# Editing a nanobody against a RelE/StbE toxin

A tyrosine sits on a helix of our target, a bacterial RelE/StbE family addiction module toxin, with a lysine and a leucine close by. Hydrophobic strand residues and a stretch of helix rich in charges round out the site. What should a nanobody offer this surface?

The target's sequence: MEYIRKIKVFKTYYKEFYLAQTPEVRTKIDYVIELIKQLDRVPKSYFKQIEGVSGLFEIRVEYAGNIYRIFCCNDEGQLVILFNGFQKKSQKTPSDEIKRAKAIMNEYFNSKKG

The starting nanobody: QVQLQESGGGLVQPGGSLRLSCAASGFTVGSYYMSWVRQAPGEGREWVSTISSRNGLEYYADSVEGRFTIARDNVKNTLYLLMDSLKSDDTAVYYCARGEWTRAGLRVDYWGQGTQVTVSS

The two are predicted to dock like this:
Amino acid sequence: MEYIRKIKVFKTYYKEFYLAQTPEVRTKIDYVIELIKQLDRVPKSYFKQIEGVSGLFEIRVEYAGNIYRIFCCNDEGQLVILFNGFQKKSQKTPSDEIKRAKAIMNEYFNSKKG
Amino acid sequence: QVQLQESGGGLVQPGGSLRLSCAASGFTVGSYYMSWVRQAPGEGREWVSTISSRNGLEYYADSVEGRFTIARDNVKNTLYLLMDSLKSDDTAVYYCARGEWTRAGLRVDYWGQGTQVTVSS
């Protein structure tokens, strides 16, 4: 199968989130990630830019009424870098989760400098 | 019967490149988490990189991030490790492994025999 995007995981952030989920939630996460790898234009219901934080995006996953978000960024060469994720317990994305994701994104791009 | 056979190791100068191969039989590489693990002389095993089943998400240890690339070819049923910008610290026996992450760590079902990589200055 030919994918139009490659996905890398930065450090352990995504892995820790993913392994904490039930098999059913993992299956849904995998489905959404598969769409992101294959679709030229990913619907905003799955992939959305975070307002006010340049370059930060979220992958949106829903399963059985529960809402999950995985933060990520784009990089050169059709590359998506996965950061942390969390289960959204309210309709608002907590500012602490966005601050954490921004810090991880900065860490990633700083690691590329050296 | 599951078997993993590494190849492509050798002697290389610092800054050089190598491509390791791991030919698999008895299963399809794309259906499993596949990893590279290395062991330097007198040291324990160090996880290097993993590619996830199906989705092909790539995971890298900090020590190799940006220098190594894991890849697989489902037609040839082969796992690869493309190593660039090699350093003396990369000197080790490199093992191909089939296994999955658990909350307790990487659980390996099957190991290859290993291929020696030597980076000499």

The structures and binding effects described here are computed, not measured. Each design edits the baseline, the best nanobody so far. Numbering is sequential along each chain and follows no antibody scheme.

## N55T/Y59W

What do you predict N55T/Y59W does to target engagement? It probably weakens it greatly. In the starting CDR2 loop, Asn55 hydrogen-bonds to the backbone of target Asp30, and Tyr59 rests against target Val9 and Tyr14. The edited nanobody cannot be placed reliably, so neither edit can be singled out.

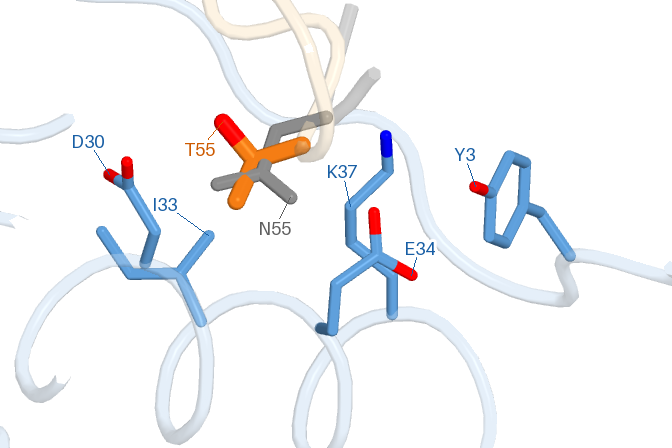
N55T near target Tyr3, Asp30, Ile33, Glu34 and Lys37, with the old side chain gray, the new orange and the target's residues blue. In every panel, a dashed line is a polar contact in that particular model; only those that persist from model to model count as bonds in the text.

## N55T/L57I

True or false: N55T/L57I and the baseline bind about equally? False; this design is predicted to bind better. Binder Thr55 gives up the hydrogen bond to target Asp30 but lies against Asp30 and Ile33, its backbone still bonding to target Lys37. Binder Leu57 reaches target Ile7, Val9, Tyr14, Ile33 and Leu82, whereas Ile57 keeps only Ile7. Backbone bonds to target Tyr3 and Ile7 also disappear.

These contacts do not explain the gain, though both new side chains branch near the backbone and might steady the loop. Both edits enter the baseline.

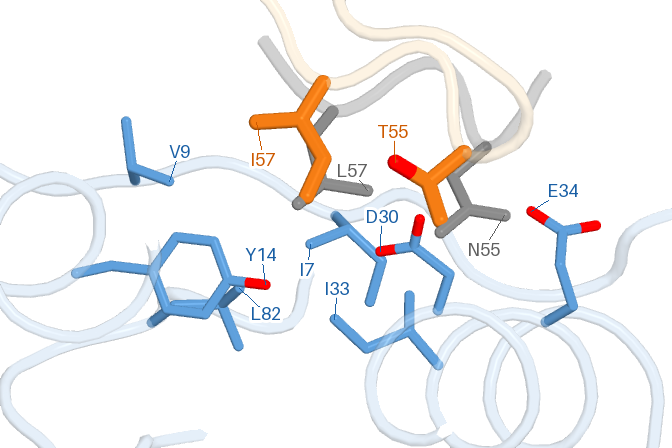
N55T/L57I among target Ile7, Val9, Tyr14, Asp30, Ile33, Glu34 and Leu82.

## Y59W/T102S

Will the target be bound less tightly after Y59W/T102S? Yes, far less tightly, by prediction. Baseline Tyr59 meets target Val9 and Lys15, while Thr102 in CDR3 grazes target Leu19. With a larger ring at 59 and one methyl fewer at 102, no dependable binding arrangement emerges.

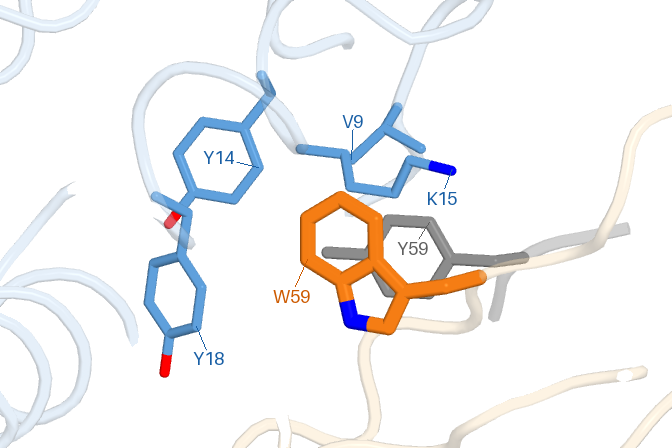
Y59W beside target Val9, Tyr14, Lys15 and Tyr18.

## Y33W/Y59W

Does Y33W/Y59W favor binding or disfavor it? It disfavors predicted binding. In CDR1, Trp33 settles against target Tyr18, which Tyr33 only brushes. Binder Trp59 leaves target Val9 and covers Tyr14, Lys15 and Tyr18. However, binder Trp101 loses target Lys15, which may offset the new aromatic contacts.

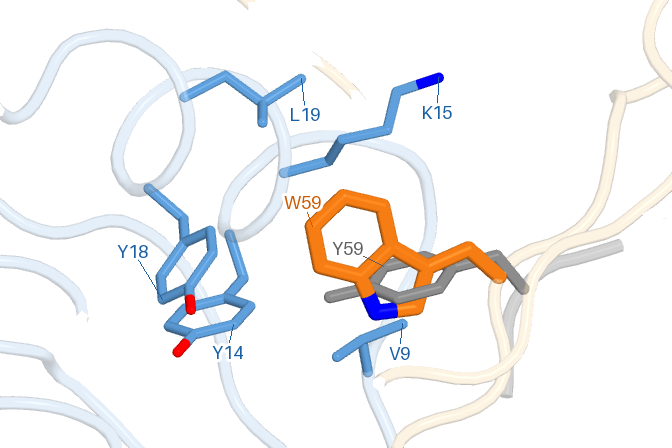
Y59W with target Val9, Tyr14, Lys15, Tyr18 and Leu19.

## Y59W/R107N

What should Y59W/R107N mean for engagement? Expect it to be much weaker. Binder Trp59 keeps target Val9 and Lys15 and adds Tyr14 and Tyr18, while binder Arg54 gains target Asp30. Position 107 in CDR3 has no lasting contact before or after. The interface leaves this loss unexplained: more contact need not make a better design.

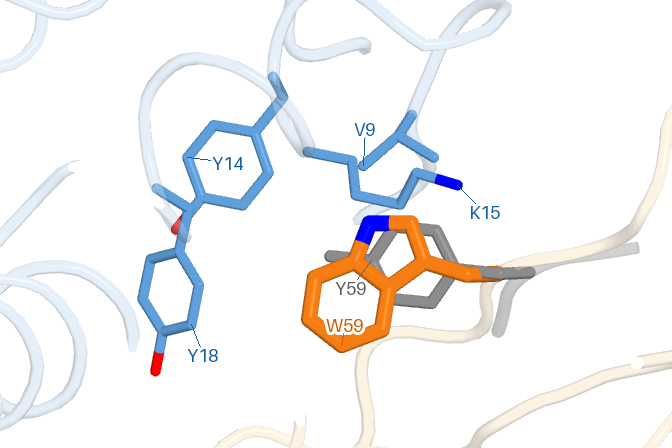
Y59W near target Val9, Tyr14, Lys15 and Tyr18.

## I57V/Y59F

Is it true that I57V/Y59F binds about as well as the baseline? No; its computed binding is far worse. The edits trim a carbon from binder Ile57, which touches target Ile7, and the hydroxyl from binder Tyr59, beside target Val9 and Lys15. Small as they are, together they leave the nanobody's placement uncertain.

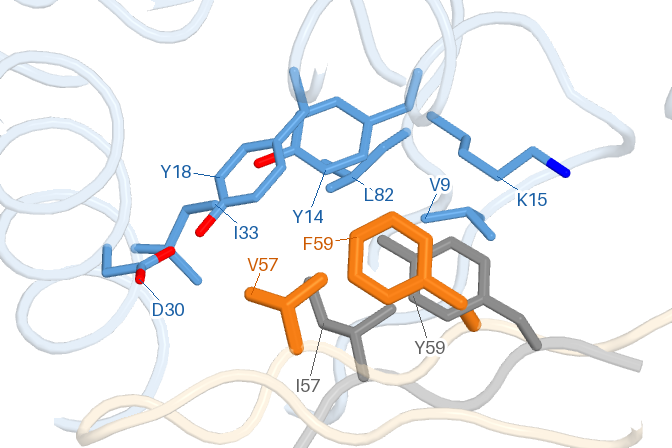
I57V/Y59F among target Val9, Tyr14, Lys15, Tyr18, Asp30, Ile33 and Leu82.

## T55N/Y59L

Will T55N/Y59L loosen the hold on the target? Yes, the predicted hold is much looser. Binder position 55, beside target Asp30 and Ile33, returns to asparagine, and position 59 loses the ring that meets target Val9 and Lys15. Leucine may cover that patch poorly, but there is no trustworthy complex to inspect.

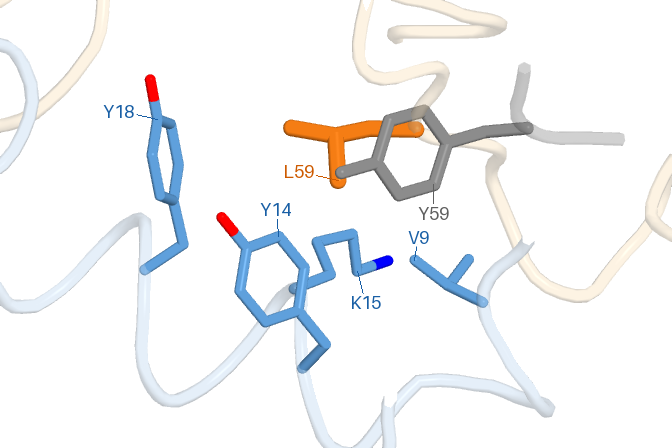
Y59L beside target Val9, Tyr14, Lys15 and Tyr18.

## I57V/T102L

Does I57V/T102L help binding or hinder it? It greatly hinders modelled binding, and no clear placement results. The binder's side chain at target Ile7 shrinks, while the one skimming target Leu19 grows. Both Val57 designs fare badly, suggesting valine is too short, although each carries a second edit.

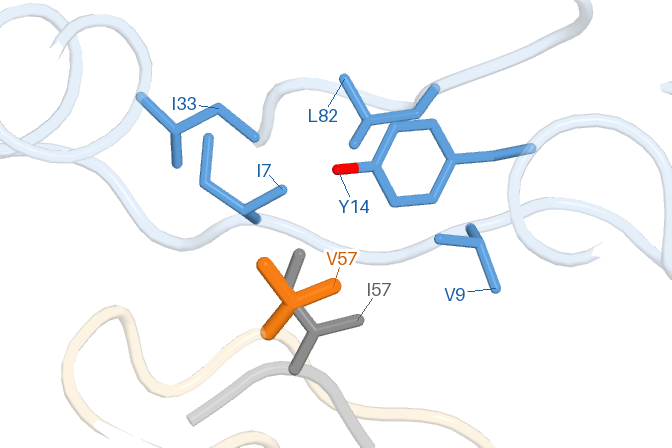
I57V with target Ile7, Val9, Tyr14, Ile33 and Leu82.

## Y33W/S53K/Y59W/T102S

Can you predict how Y33W/S53K/Y59W/T102S affects engagement? It probably strengthens it. Binder Trp33 firms up the faint contact with target Tyr18, and binder Trp59 trades target Val9 for Tyr18 and Leu19 while keeping Lys15. Broad indole rings plausibly suit this helix's aromatic and aliphatic surfaces. Binder Ile57 also gains target Ile33.

Binder Lys53 loses serine's glancing touch on target Asp30, and binder Ser102 only grazes target Leu19, as threonine does. Yet the two tryptophans alone fare worse, so S53K, T102S or both must matter, perhaps by adjusting the loops. All four edits join the baseline.

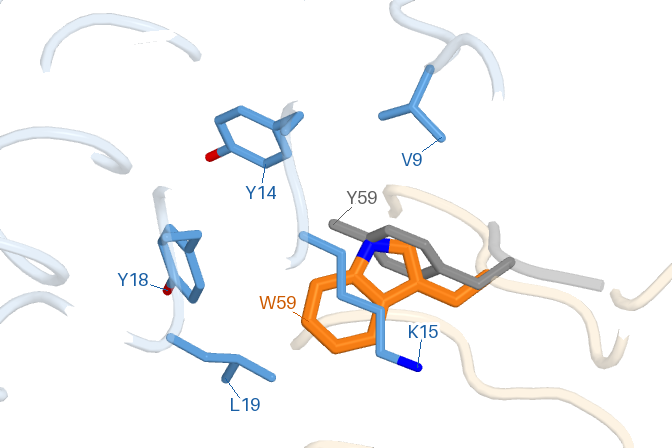
Y59W among target Val9, Tyr14, Lys15, Tyr18 and Leu19.

## I57L/W59Y

I57L/W59Y binds about as well as the baseline: true or false? False; it is predicted to bind far worse. Binder Leu57 keeps target Ile7 and Tyr14 but exchanges Ile33 for Val9. Binder Tyr59 also turns to target Val9, abandoning Tyr18 and Leu19. This retreat from the helices may account for the drop.

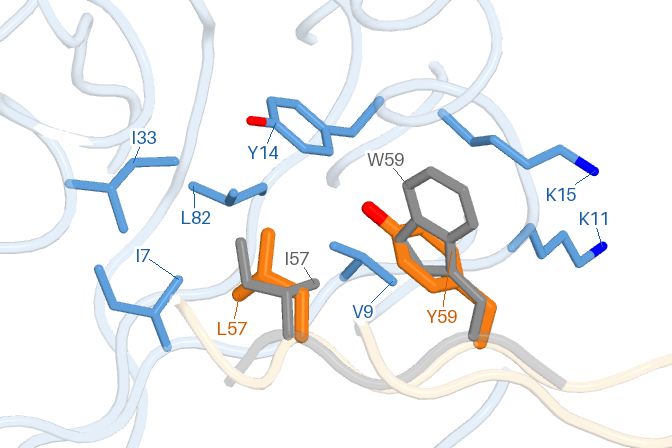
I57L/W59Y with target Ile7, Val9, Lys11, Tyr14, Lys15, Ile33 and Leu82.

## R54W/R103G

Is the target held less tightly after R54W/R103G? Yes, we expect a far weaker hold. In the baseline, Arg54 of CDR2 skims target Tyr3, Glu34 and Lys37, and Arg103 of CDR3 lies along target Leu19 and Ala20. Two positive charges vanish, and glycine may loosen its loop, but without a credible placement the cause stays open.

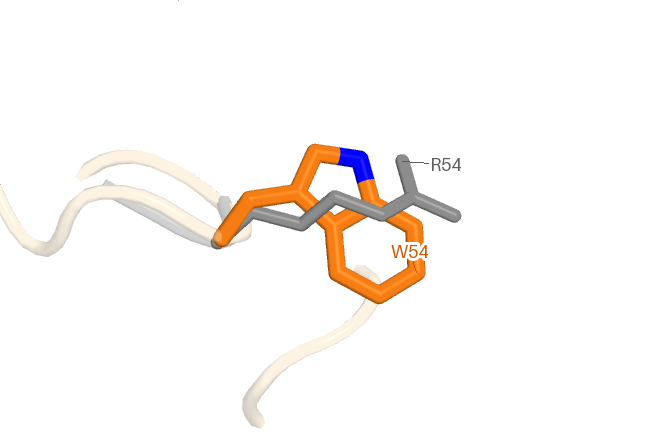
R54W laid onto the earlier design's pose, with no target residue close enough to draw.

## R54K/W59L

Is binding favored or disfavored by R54K/W59L? Strongly disfavored, the prediction says, and the complex is poorly defined. Binder Lys54 preserves the charge near target Glu34. Binder Leu59 is probably too small to span target Lys15, Tyr18 and Leu19 as tryptophan does, though either edit could be responsible.

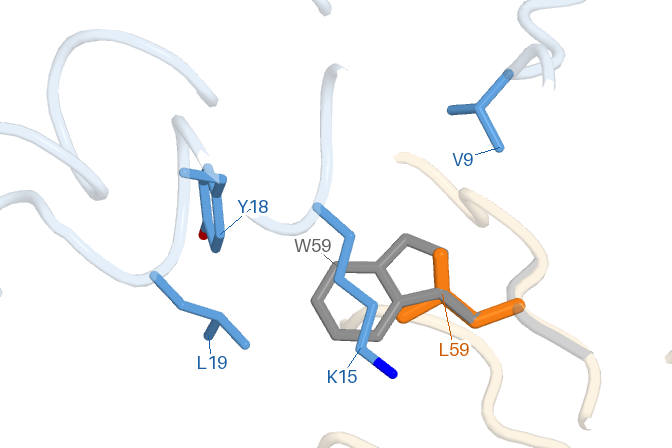
W59L laid onto the earlier design's pose, near target Val9, Lys15, Tyr18 and Leu19.

## T55I/W59Y

What consequence does T55I/W59Y have for engagement? The prediction is a steep decline. Binder Ile55 retains threonine's contacts with target Asp30, Ile33, Glu34 and Lys37. Binder Tyr59 swaps target Tyr18 and Leu19 for Val9 and Tyr14, and binder Arg103 also loses target Leu19. The smaller ring looks the likelier cause.

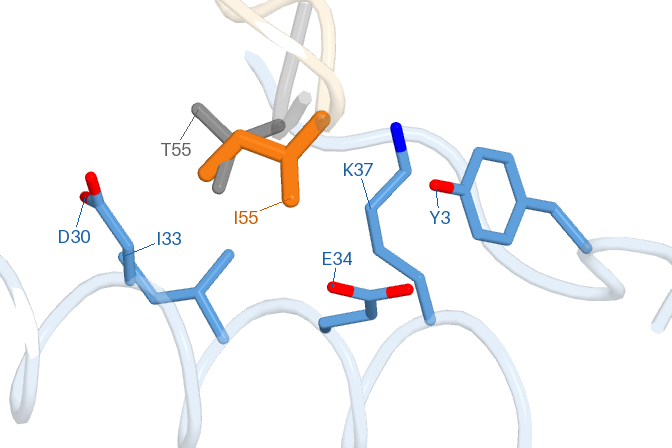
T55I beside target Tyr3, Asp30, Ile33, Glu34 and Lys37.

## T55I/R107N

True or false: T55I/R107N leaves binding about the same? False; computed binding improves. Binder Ile55 again keeps threonine's contacts. Its hydrogen bond to target Lys37 uses the binder's backbone, so it needs no hydroxyl. Binder position 107 still makes no steady contact.

Elsewhere, binder Arg54 gains a salt bridge to target Glu34. That may outweigh binder Ile57 losing target Ile33 and binder Arg103 losing target Leu19. Neither edit can be credited alone, and both enter the baseline.

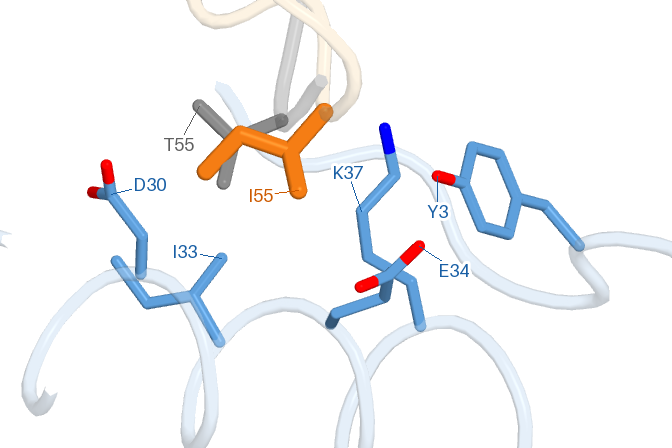
T55I near target Tyr3, Asp30, Ile33, Glu34 and Lys37.

## W33Y/R54Y/S102R/R103G

Will binding be less tight with W33Y/R54Y/S102R/R103G? Yes, by a wide predicted margin. The binder's ring at target Tyr18 shrinks, the charge paired with target Glu34 disappears, a bulky arginine replaces the serine near target Leu19, and the side chain on target Ala20 is removed. No reliable complex separates these effects.

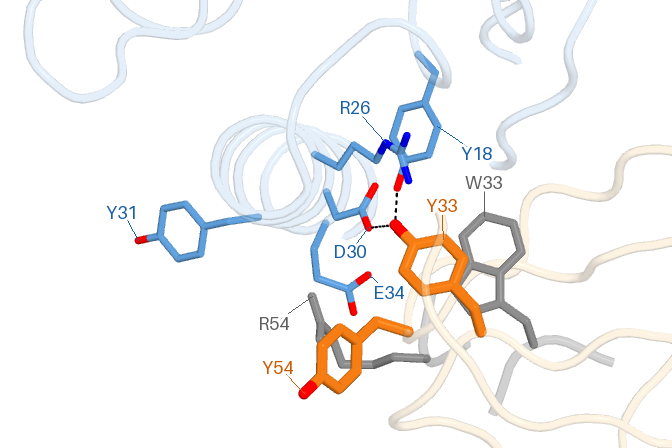
W33Y/R54Y with target Tyr18, Arg26, Asp30, Tyr31 and Glu34.

## R54K/R103V

Does R54K/R103V work for binding or against it? Heavily against it, as modelled, leaving the placement unresolved. Lysine may not reproduce binder Arg54's salt bridge to target Glu34. Valine's side chain cannot replace binder Arg103's hydrogen bond to the backbone of target Ala20. Either change could matter.

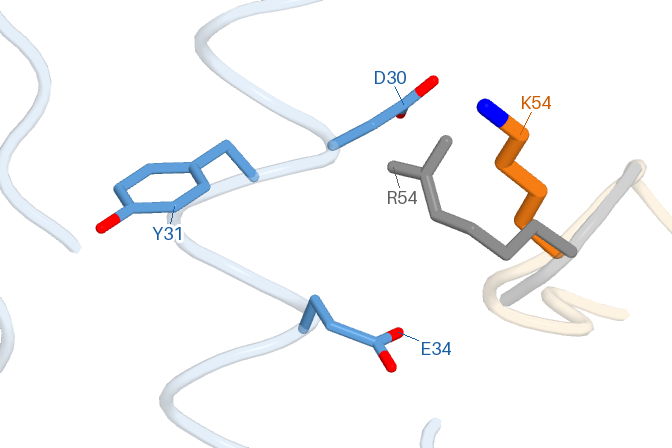
R54K beside target Asp30, Tyr31 and Glu34.

## I55K/W101D

How do you expect engagement to respond to I55K/W101D? It probably becomes far weaker. Binder Ile55 sits against target Asp30, Ile33 and Glu34, and Trp101 in CDR3 covers target Lys15 and Leu19. Each new charge has an opposite charge nearby, yet no convincing complex appears. Lost hydrophobic contact may cost more than charge pairing returns.

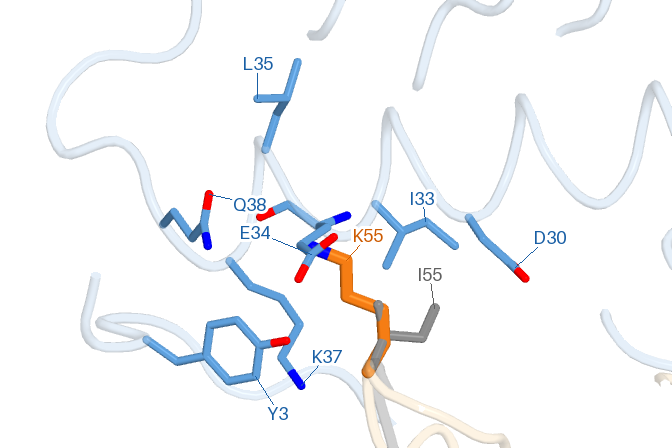
I55K laid onto the earlier design's pose, near target Asp30, Ile33, Glu34 and Lys37.

## What this target wants

The best design carries Y33W/S53K/N55I/L57I/Y59W/T102S/R107N. It is predicted to bind far better than the start, with a confidently modelled interface.

Its sequence: QVQLQESGGGLVQPGGSLRLSCAASGFTVGSYWMSWVRQAPGEGREWVSTISKRIGIEWYADSVEGRFTIARDNVKNTLYLLMDSLKSDDTAVYYCARGEWSRAGLNVDYWGQGTQVTVSS

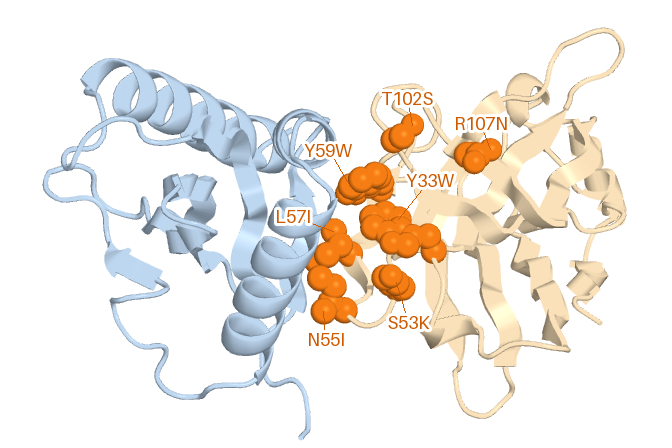
The whole final complex, target pale blue and binder pale orange, with side chains that differ from the start as orange spheres.

The predictions favor broad aromatic rings over target Lys15, Tyr18 and Leu19, supplied by binder Trp33, Trp59 and Trp101. Context matters: introducing Trp59 succeeds only alongside Trp33, Lys53 and Ser102.

They also favor branched, uncharged side chains in CDR2, with Ile57 on target Ile7 and Ile55 against target Asp30, Ile33 and Glu34, its backbone bonding to target Lys37. Binder Arg54 and Arg103 add polar links to target Glu34 and the Ala20 backbone, respectively.

In this setting, the predictions argue against shrinking binder Trp59, replacing either arginine, putting valine or leucine at 57, or placing charges at 55 and 101. Every design combines edits, so these preferences are inferences about positions working together.